# Substitutions in a minibinder against a barstar domain protein

Target, a barstar (barnase inhibitor) domain-containing protein from Odoribacter splanchnicus, possibly one domain of it: MKNLEFLNFPQSYQPDNAFVVHISGVHNKRELLTKLSQKLLFPNYFGFNWDALWDVLCDFEWIEDYHIVLIHDDLPALEKEDLRIYLQILDDAVEEWRAWNGEKRHNLEVVFSADSKELITELS

Starting binder, 78 residues: SILEELRRARSPEGLYYFIQRFDADEQPNPEVQEKYRELREMFRIAKKLYGLAEAYRRVAPLAEEVRRLYEAAEAAAQ

The two are predicted to dock like this:
């Protein structure tokens, strides 16, 4: 995974000119999707599954800010396979915005704590 | 029911809402899963390029294919 960033102090990361959200204390998939929905303001049609997450992370038409930053203050405590799927969706979504050939309405930045780097690398 | 929602999804907004709410991971039939994911991705890209109404027109044949596959899978499970 090459599009995920790792910071020593993710809780303090607050870049200017960005829509910035922080998530922490996630214990399962439903809680993850609920917190993401609330923090990133997902529309009421969000289906609370991995396919739905991919679609909304590649959309963001309801957010005005160009730069969107998703910060994980701690690693979501998901089942191993769910965590692998989540991380792959995030990595792919960052790449999708970077590689998009049409009008680029947004850019997605995804941040984890440096404390999470070893585990995330092993899941790759 | 999911099938009834798909049958009623005959407008740009209706199909979009169905696509966003359908959970392919809960479908046991892999052919339905594959075609649904193809439909979802084509609609996402077309919506981003052309807007909702045009996306609907472009994917309508694929939506009908998903509908037929889902109905066949439901009948086989009886």
């Amino acid at each position: 995974m090459k599009n995920l960033e790792f910071l020593n102090f993710p809780q303090s990361y607050q870049p200017d000119n960005a829509f910035v959200v922080h998530i922490s204390g996630v214990h399962n998939k439903r809680e993850l999707l609920t917190k993401l929905s609330q923090k990133l303001l997902f529309p009421n049609y969000f289906g609370f599954n991995w396919d739905a997450l991919w679609d909304v992370l590649c959309d963001f038409e309801w957010i005005e800010d160009y730069h969107i930053v998703l910060i994980h203050d701690d690693l979501p405590a998901l089942e191993k396979e769910d965590l692998r799927i989540y991380l792959q969706i995030l990595d792919d979504a960052v790449e999708e915005w970077r590689a998009w050939n049409g009008e680029k309405r947004h850019n997605l930045e995804v941040v984890f704590s440096a404390d999470s780097k070893e585990l995330i690398t092993e899941l790759s | 029911s999911i099938l009834e929602e798909l049958r009623r999804a005959r407008s740009p907004e209706g199909l979009y809402y169905f696509i966003q709410r359908f959970d392919a991971d809960e479908q046991p039939n892999p052919e339905v899963q594959e075609k649904y994911r193809e439909l979802r991705e084509m609609f996402r890209i077309a919506k981003k390029l052309y807007g909702l109404a045009e996306a609907y027109r472009r994917v309508a044949p694929l939506a009908e294919e998903v509908r037929r596959l889902y109905e066949a899978a439901e009948a086989a499970a009886q």

The target site combined acidic residues (Asp51, Asp55, Asp59, Glu61, Glu96) with aromatic ones (Tyr45, Trp54, Trp97, Trp100). The binder faced it with helices 2 and 3 and their connecting loop. All structures and outcomes here were predicted rather than measured, and real binding may differ. Residues belong to the binder unless marked as the target's.

## Trial 1: Q20N + I45M + K48I

Gln20 in helix 2 lay against target Tyr45 and hydrogen-bonded to target Gly47 and Asp55. In helix 3, Ile45 grazed target Trp100, while Lys48 bonded to the target's Cys58 backbone and rested on its Trp97 and Trp100. The substitutions were predicted to impair binding severely. No reliable pose emerged; shortening Gln20 or losing the lysine's amine may have broken important hydrogen bonds.

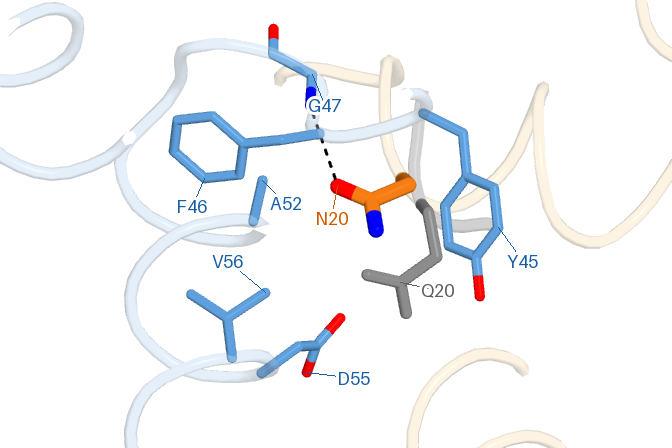
Q20N near target Tyr45, Gly47 and Asp55, with the old side chain gray, the new one orange and target residues blue. These views use one predicted model apiece and draw its polar contacts as dashes; some don't hold up in repeat predictions, and the text doesn't count them.

## Trial 2: Q20L + K48L

Leucine replaced both Gln20 and Lys48, hydrogen-bond partners of target Asp55 and Cys58, respectively. Predicted binding was greatly impaired, and the binder could not be placed confidently. Hydrophobic packing probably could not replace the polar contacts at one or both positions.

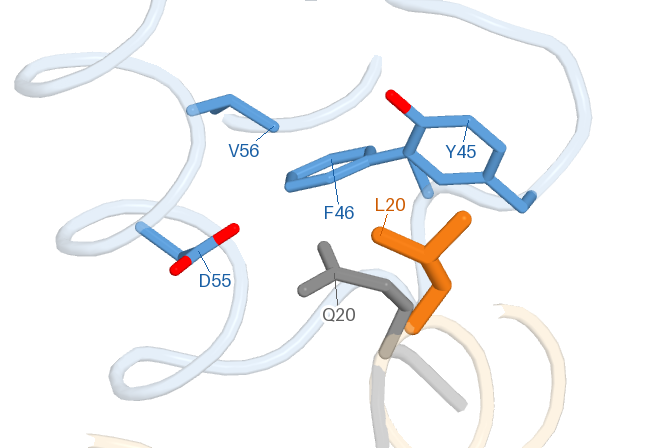
Q20L overlaid on the earlier pose, near target Tyr45 and Asp55.

## Trial 3: R21H + D25A

Arg21 in helix 2 skimmed the target loop around Gly47, and loop residue Asp25 sat near the like charge of target Asp51. This pair was predicted to impair binding. His21 settled against target Tyr45 and Gly47, and Ala25 made no lasting contact. Although Gln20 gained contacts, Arg37 lost its salt bridge to target Asp51 and Glu41 its hydrogen bond to target Trp54, perhaps outweighing the gains.

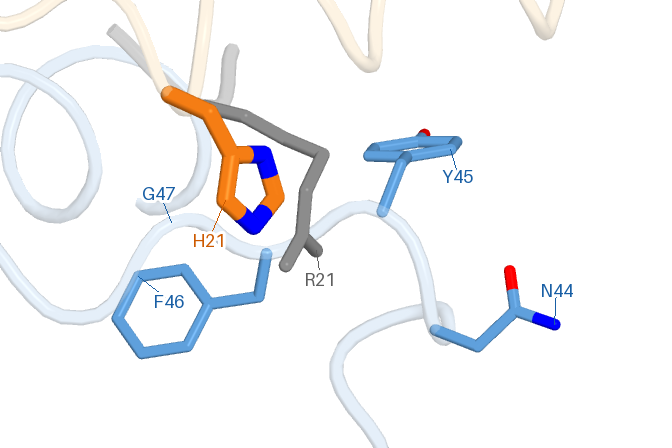
R21H beside target Tyr45 and Gly47.

## Trial 4: Y17D + D23E + K48Y

Tyr17 in helix 2 leaned on target Tyr45, loop residue Asp23 on target Asn49, and Lys48 on target Trp97 and Trp100. The prediction was a large impairment of binding, with no dependable pose. Extra negative charge near an acidic site, or a bulky ring replacing lysine, could be responsible.

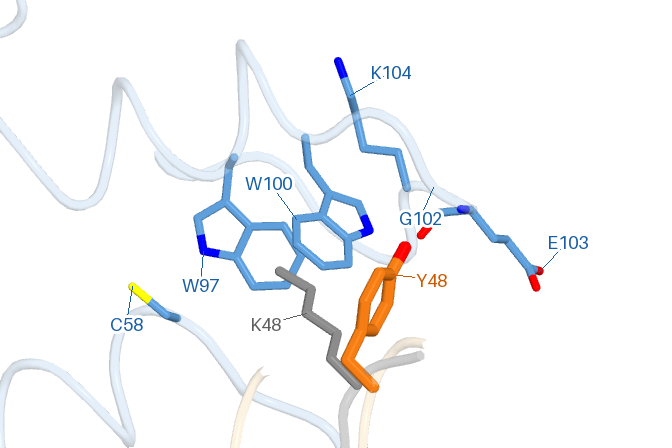
K48Y overlaid on the earlier pose, near target Cys58, Trp97 and Trp100.

## Trial 5: R40Y + R44T

In helix 3, Arg40 bonded to the target's Asp51 backbone. Arg44 lay across target Trp54, Asp55 and Cys58 and formed a salt bridge with target Glu96. Replacing both was predicted to impair binding sharply. The pose became uncertain, plausibly because positive charge facing the target's acids was gone.

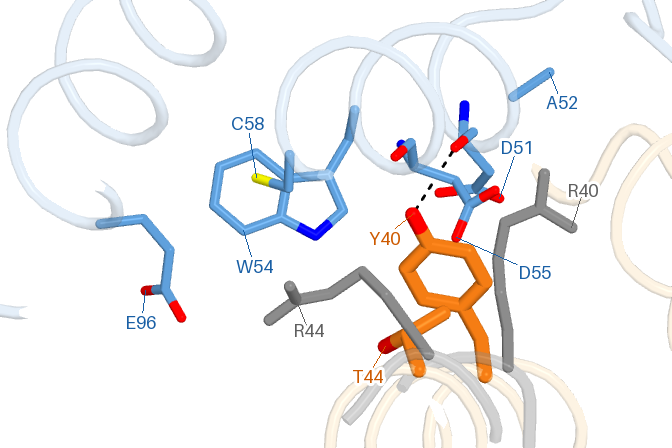
R40Y + R44T near target Asp51, Trp54 and Glu96.

## Trial 6: R21N + D25E + R44E

Arg21 brushed the target's Gly47 loop, Asp25 neighbored target Asp51, and Arg44 paired with target Glu96. Together, the substitutions were predicted to impair binding heavily. No convincing complex formed. Charge reversal at position 44 may have turned attraction into repulsion, though it was not tested alone.

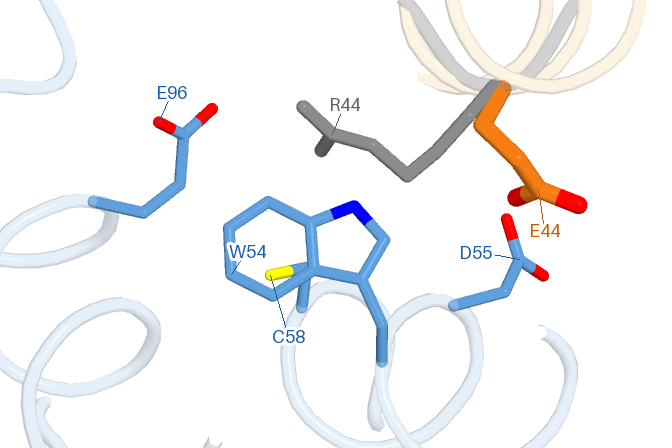
R44E overlaid on the earlier pose, near target Trp54, Asp55 and Glu96.

## Trial 7: Q20N + R44F + K48M

Gln20, Arg44 and Lys48 made polar contacts with target Asp55, Glu96 and Cys58, respectively. Modelled binding was severely impaired, leaving the pose unresolved. Phenylalanine and methionine can pack against tryptophans, but they presumably could not stand in for the charged tips they replaced.

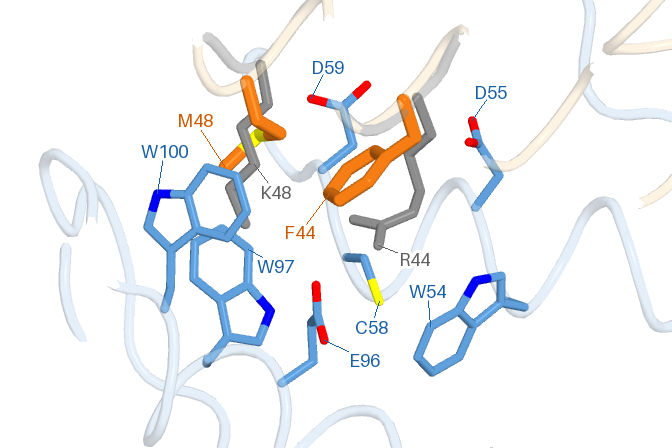
R44F + K48M overlaid on the earlier pose, near target Trp54, Glu96 and Trp97.

## Trial 8: R44F + K47Y

Arg44 paired with target Glu96, and Lys47, a turn along helix 3, with target Asp59 and Glu61. Aromatic rings here were predicted to impair binding greatly. No trustworthy pose remained, probably because neither ring could form salt bridges. The starting binder was still the best design so far.

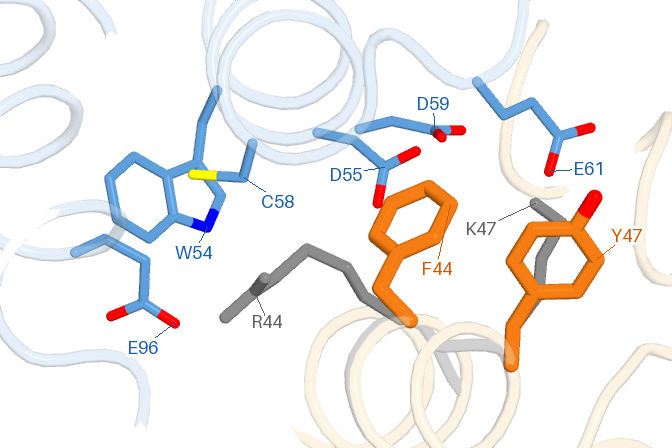
R44F + K47Y overlaid on the earlier pose, near target Asp59, Glu61 and Glu96.

## Trial 9: Y16Q + L49E + A60Q

Tyr16 in helix 2 touched and hydrogen-bonded to target Tyr45, Leu49 in helix 3 rested on target Trp100, and Ala60 in helix 4 had no steady partner. The set was predicted to improve binding and became the best design so far.

Gln16 still lay against target Tyr45, while Glu49 only grazed target Trp100. Gln20 traded its bond to target Asp55 for hydrogen bonds to target Gly47 and Asn49 and packing on target Ala52. Asp25 no longer sat close to target Asp51. This reseating may explain the gain, but no single substitution could be credited.

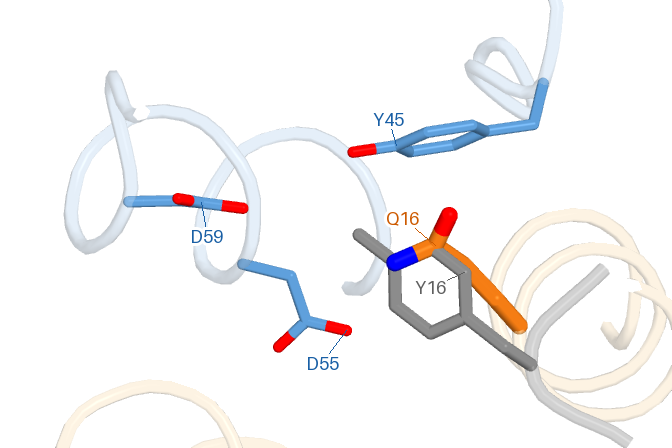
Y16Q near target Tyr45, Asp55 and Asp59.

## Trial 10: D23G + V59T

Asp23 now scarcely reached target Asn49, and Val59 in helix 4 lay off the interface. Predicted binding improved, and both substitutions were carried forward. Gly23 only brushed target Asp51, but the Ala24 backbone and Arg40 gained hydrogen bonds to that residue, while some contacts with target Trp54 and Asp55 lapsed. A more flexible, less acidic loop may have approached the target more easily.

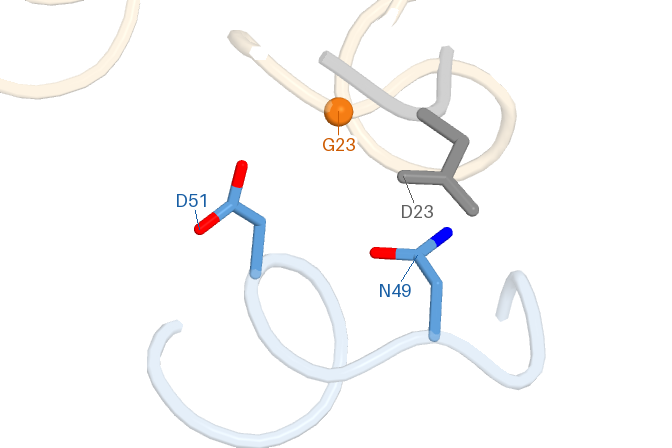
D23G beside target Asn49 and Asp51.

## Trial 11: A24T + Q33K

Loop residue Ala24 bonded through its backbone to target Asp51; Gln33 in helix 3 had no regular contact. Binding was predicted to stay about the same, so neither substitution was kept. Thr24 added a side-chain hydrogen bond to target Asp51, perhaps worth little in competition with water, and Lys33 found no partner.

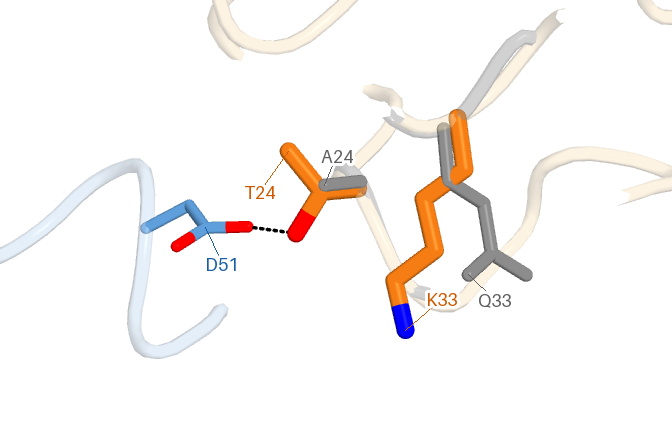
A24T + Q33K with target Asp51.

## Trial 12: G14A + I19L

In helix 2, Gly14 made no steady target contact and Ile19 just reached target Asp55. This pair was predicted to improve binding, giving a new best design so far. Neither new residue engaged the target, so contacts did not explain the gain. Alanine and leucine favor helices more than the residues they replaced, and may have steadied helix 2.

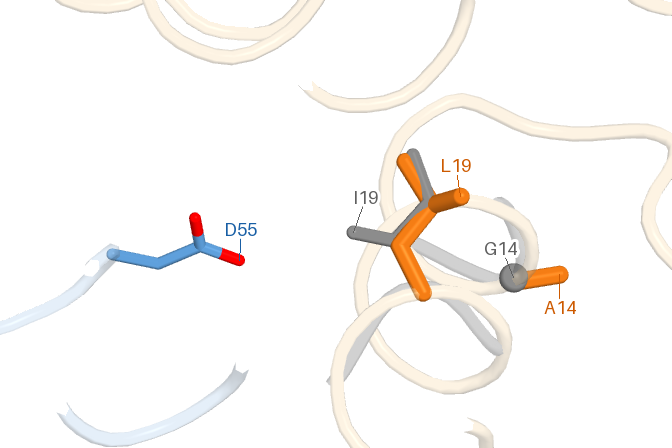
G14A + I19L with target Asp55.

## Trial 13: R21G + L62S

Arg21 lightly touched target Asn49, and Leu62 in helix 4 was outside the interface. The substitutions were predicted to impair binding severely. Gly21 grazed target Gly47 and Asn49, and Tyr17, Gln20 and Arg37 even gained contacts, leaving the result unexplained at the interface. Glycine in a helix, or loss of a hydrophobic leucine, may have destabilized the binder.

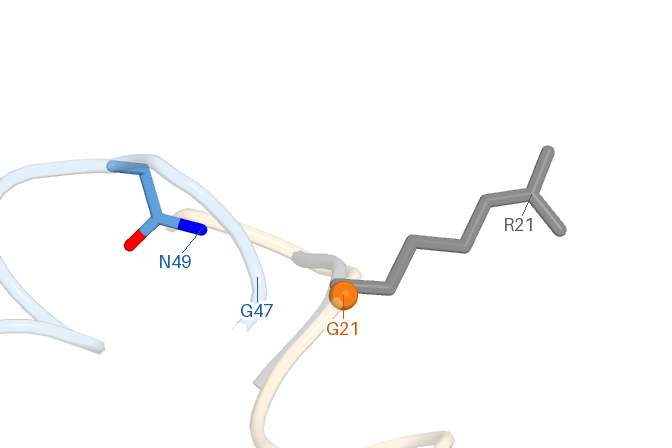
R21G near target Gly47 and Asn49.

## Trial 14: R40H + K47R + E49D

By now Arg40 formed salt bridges with target Asp51 and Asp55, Lys47 bonded to target Tyr45, Asp59 and Glu61, and Glu49 rested on target Trp100. Computed binding was greatly impaired, with no credible pose. Histidine, shorter and mostly neutral, probably could not replace Arg40, although the charge-preserving substitutions may also have fitted poorly.

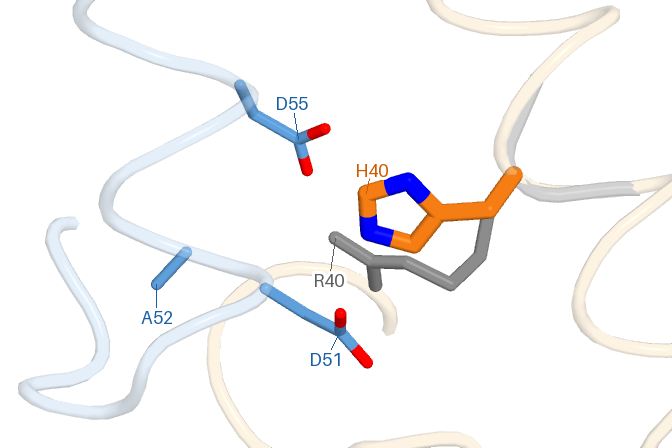
R40H overlaid on the earlier pose, near target Asp51 and Asp55.

## Trial 15: Q16Y + Q20N

Gln16 lay against target Tyr45, while Gln20 touched the same ring and hydrogen-bonded to target Gly47, Asn49 and Ala52. The pair was predicted to impair binding sharply. Tyr16 bonded to target Tyr45 and Asp59, but Asn20 lost the bonds to the target's Gly47 and Ala52 backbone, and Lys47 its bond to target Tyr45. Since the starting binder had accommodated Tyr16, asparagine's shorter reach seemed the likelier cause.

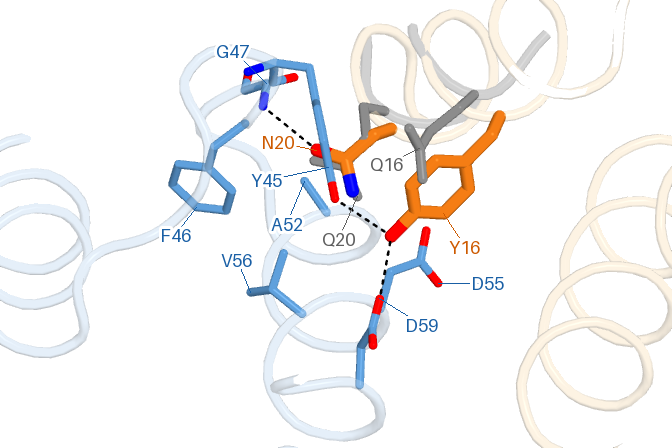
Q16Y + Q20N near target Tyr45, Gly47, Ala52 and Asp59.

## Trial 16: Q20K + R40K + I45Y

Gln20 held the target backbone at Gly47 and Ala52, Arg40 bridged target Asp51 and Asp55, and Ile45 leaned on target Trp100. A large impairment of binding was predicted, and the binder had no clear placement. The added positive charge apparently could not make up for altered hydrogen bonding or extra bulk.

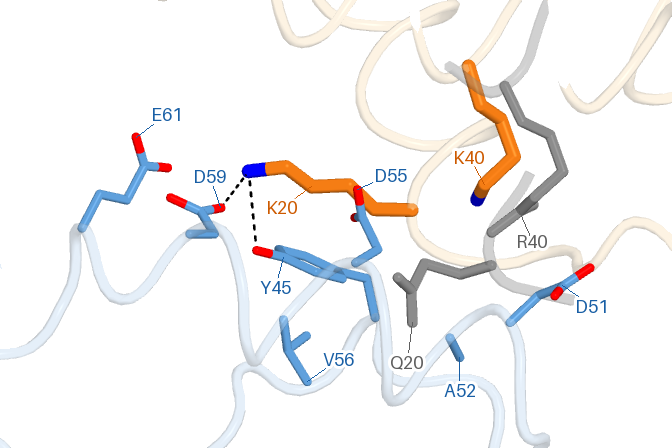
Q20K + R40K near target Tyr45, Asp51 and Asp55.

## Trial 17: Y17F + A53P

Tyr17 hydrogen-bonded to target Asn44 and lay against target Tyr45; Ala53 in helix 4 had no stable contact. Predicted binding was essentially unchanged, and the pair was not kept. Phe17 retained the packing without the hydrogen bond, suggesting that the hydroxyl contributed little.

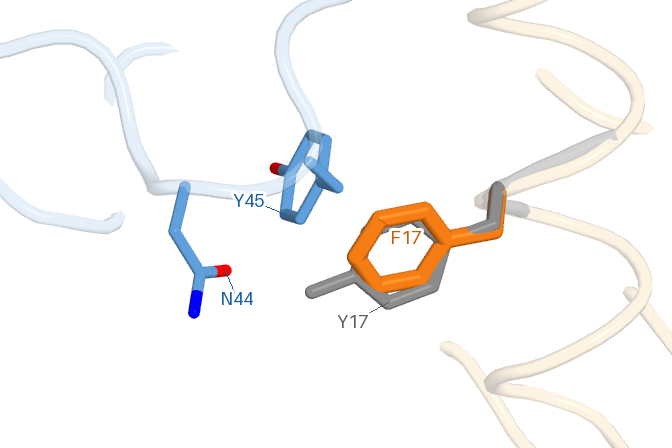
Y17F beside target Asn44 and Tyr45.

## Trial 18: Y17F + P61G

Tyr17, the partner of target Asn44 and Tyr45, changed this time with Pro61, off the interface in helix 4. Binding was predicted to remain much the same, and the best design so far stood. Phe17 rested against both target residues, again suggesting that the ring sufficed.

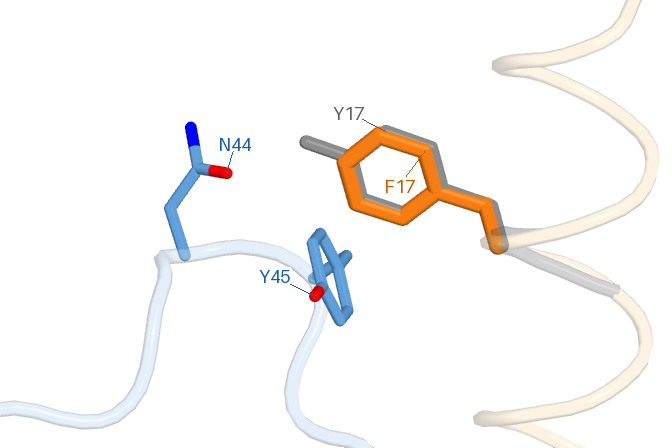
Y17F with target Asn44 and Tyr45.

## Trial 19: G23Y + K48F + E49L

Gly23 skimmed target Asn49 and Asp51. Lys48 contacted target Cys58, Trp97 and Trp100 and now paired with target Glu96, while Glu49 lay on target Trp100. These substitutions were predicted to impair binding severely, and no reliable pose was found. Losing the lysine's polar contacts or crowding the loop could each account for this.

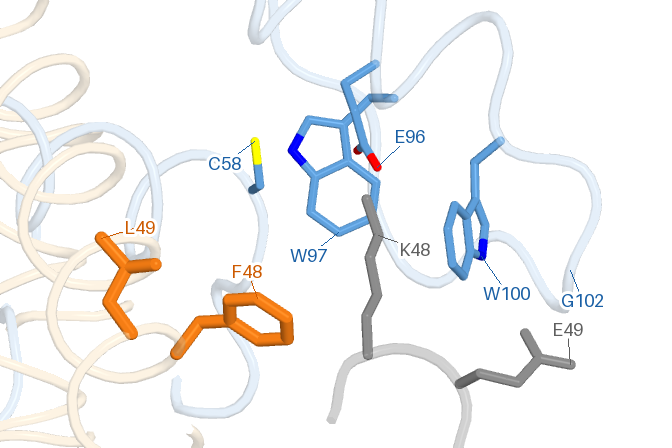
K48F + E49L overlaid on the earlier pose, near target Glu96, Trp97 and Trp100.

## Overall best design: G14A + Y16Q + I19L + D23G + L49E + V59T + A60Q

The design from trial 12, which included the substitutions from trials 9 and 10, was predicted to bind far better than the starting binder, with a confidently modelled interface.

Final sequence: SILEELRRARSPEALQYFLQRFGADEQPNPEVQEKYRELREMFRIAKKEYGLAEAYRRTQPLAEEVRRLYEAAEAAAQ

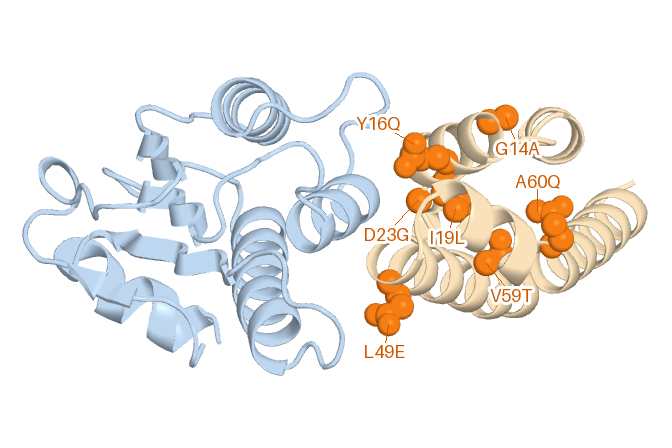
The final complex, with the target pale blue, the binder pale orange and side chains that differ from the start as orange spheres.

## What this target wants from a binder

The predictions favored long, positive side chains on binder helix 3: Arg40 for target Asp51 and Asp55, Lys47 for target Asp59 and Glu61, and Arg44 and Lys48 to reach target Glu96 while lying against the target's tryptophans. Ile45 and Glu49 added packing on target Trp100.

On helix 2, they favored glutamine at position 20, long enough to bond to the target backbone, with Gln16 and either tyrosine or phenylalanine at position 17 against target Tyr45. Helix-friendly residues at positions 14 and 19 and glycine at loop position 23 also accompanied gains.

The predictions disfavored every variant that replaced Gln20, Arg21, Arg40, Arg44, Lys47 or Lys48, including those with conservative replacements. Because substitutions always came in groups, the contribution of each position remained an inference.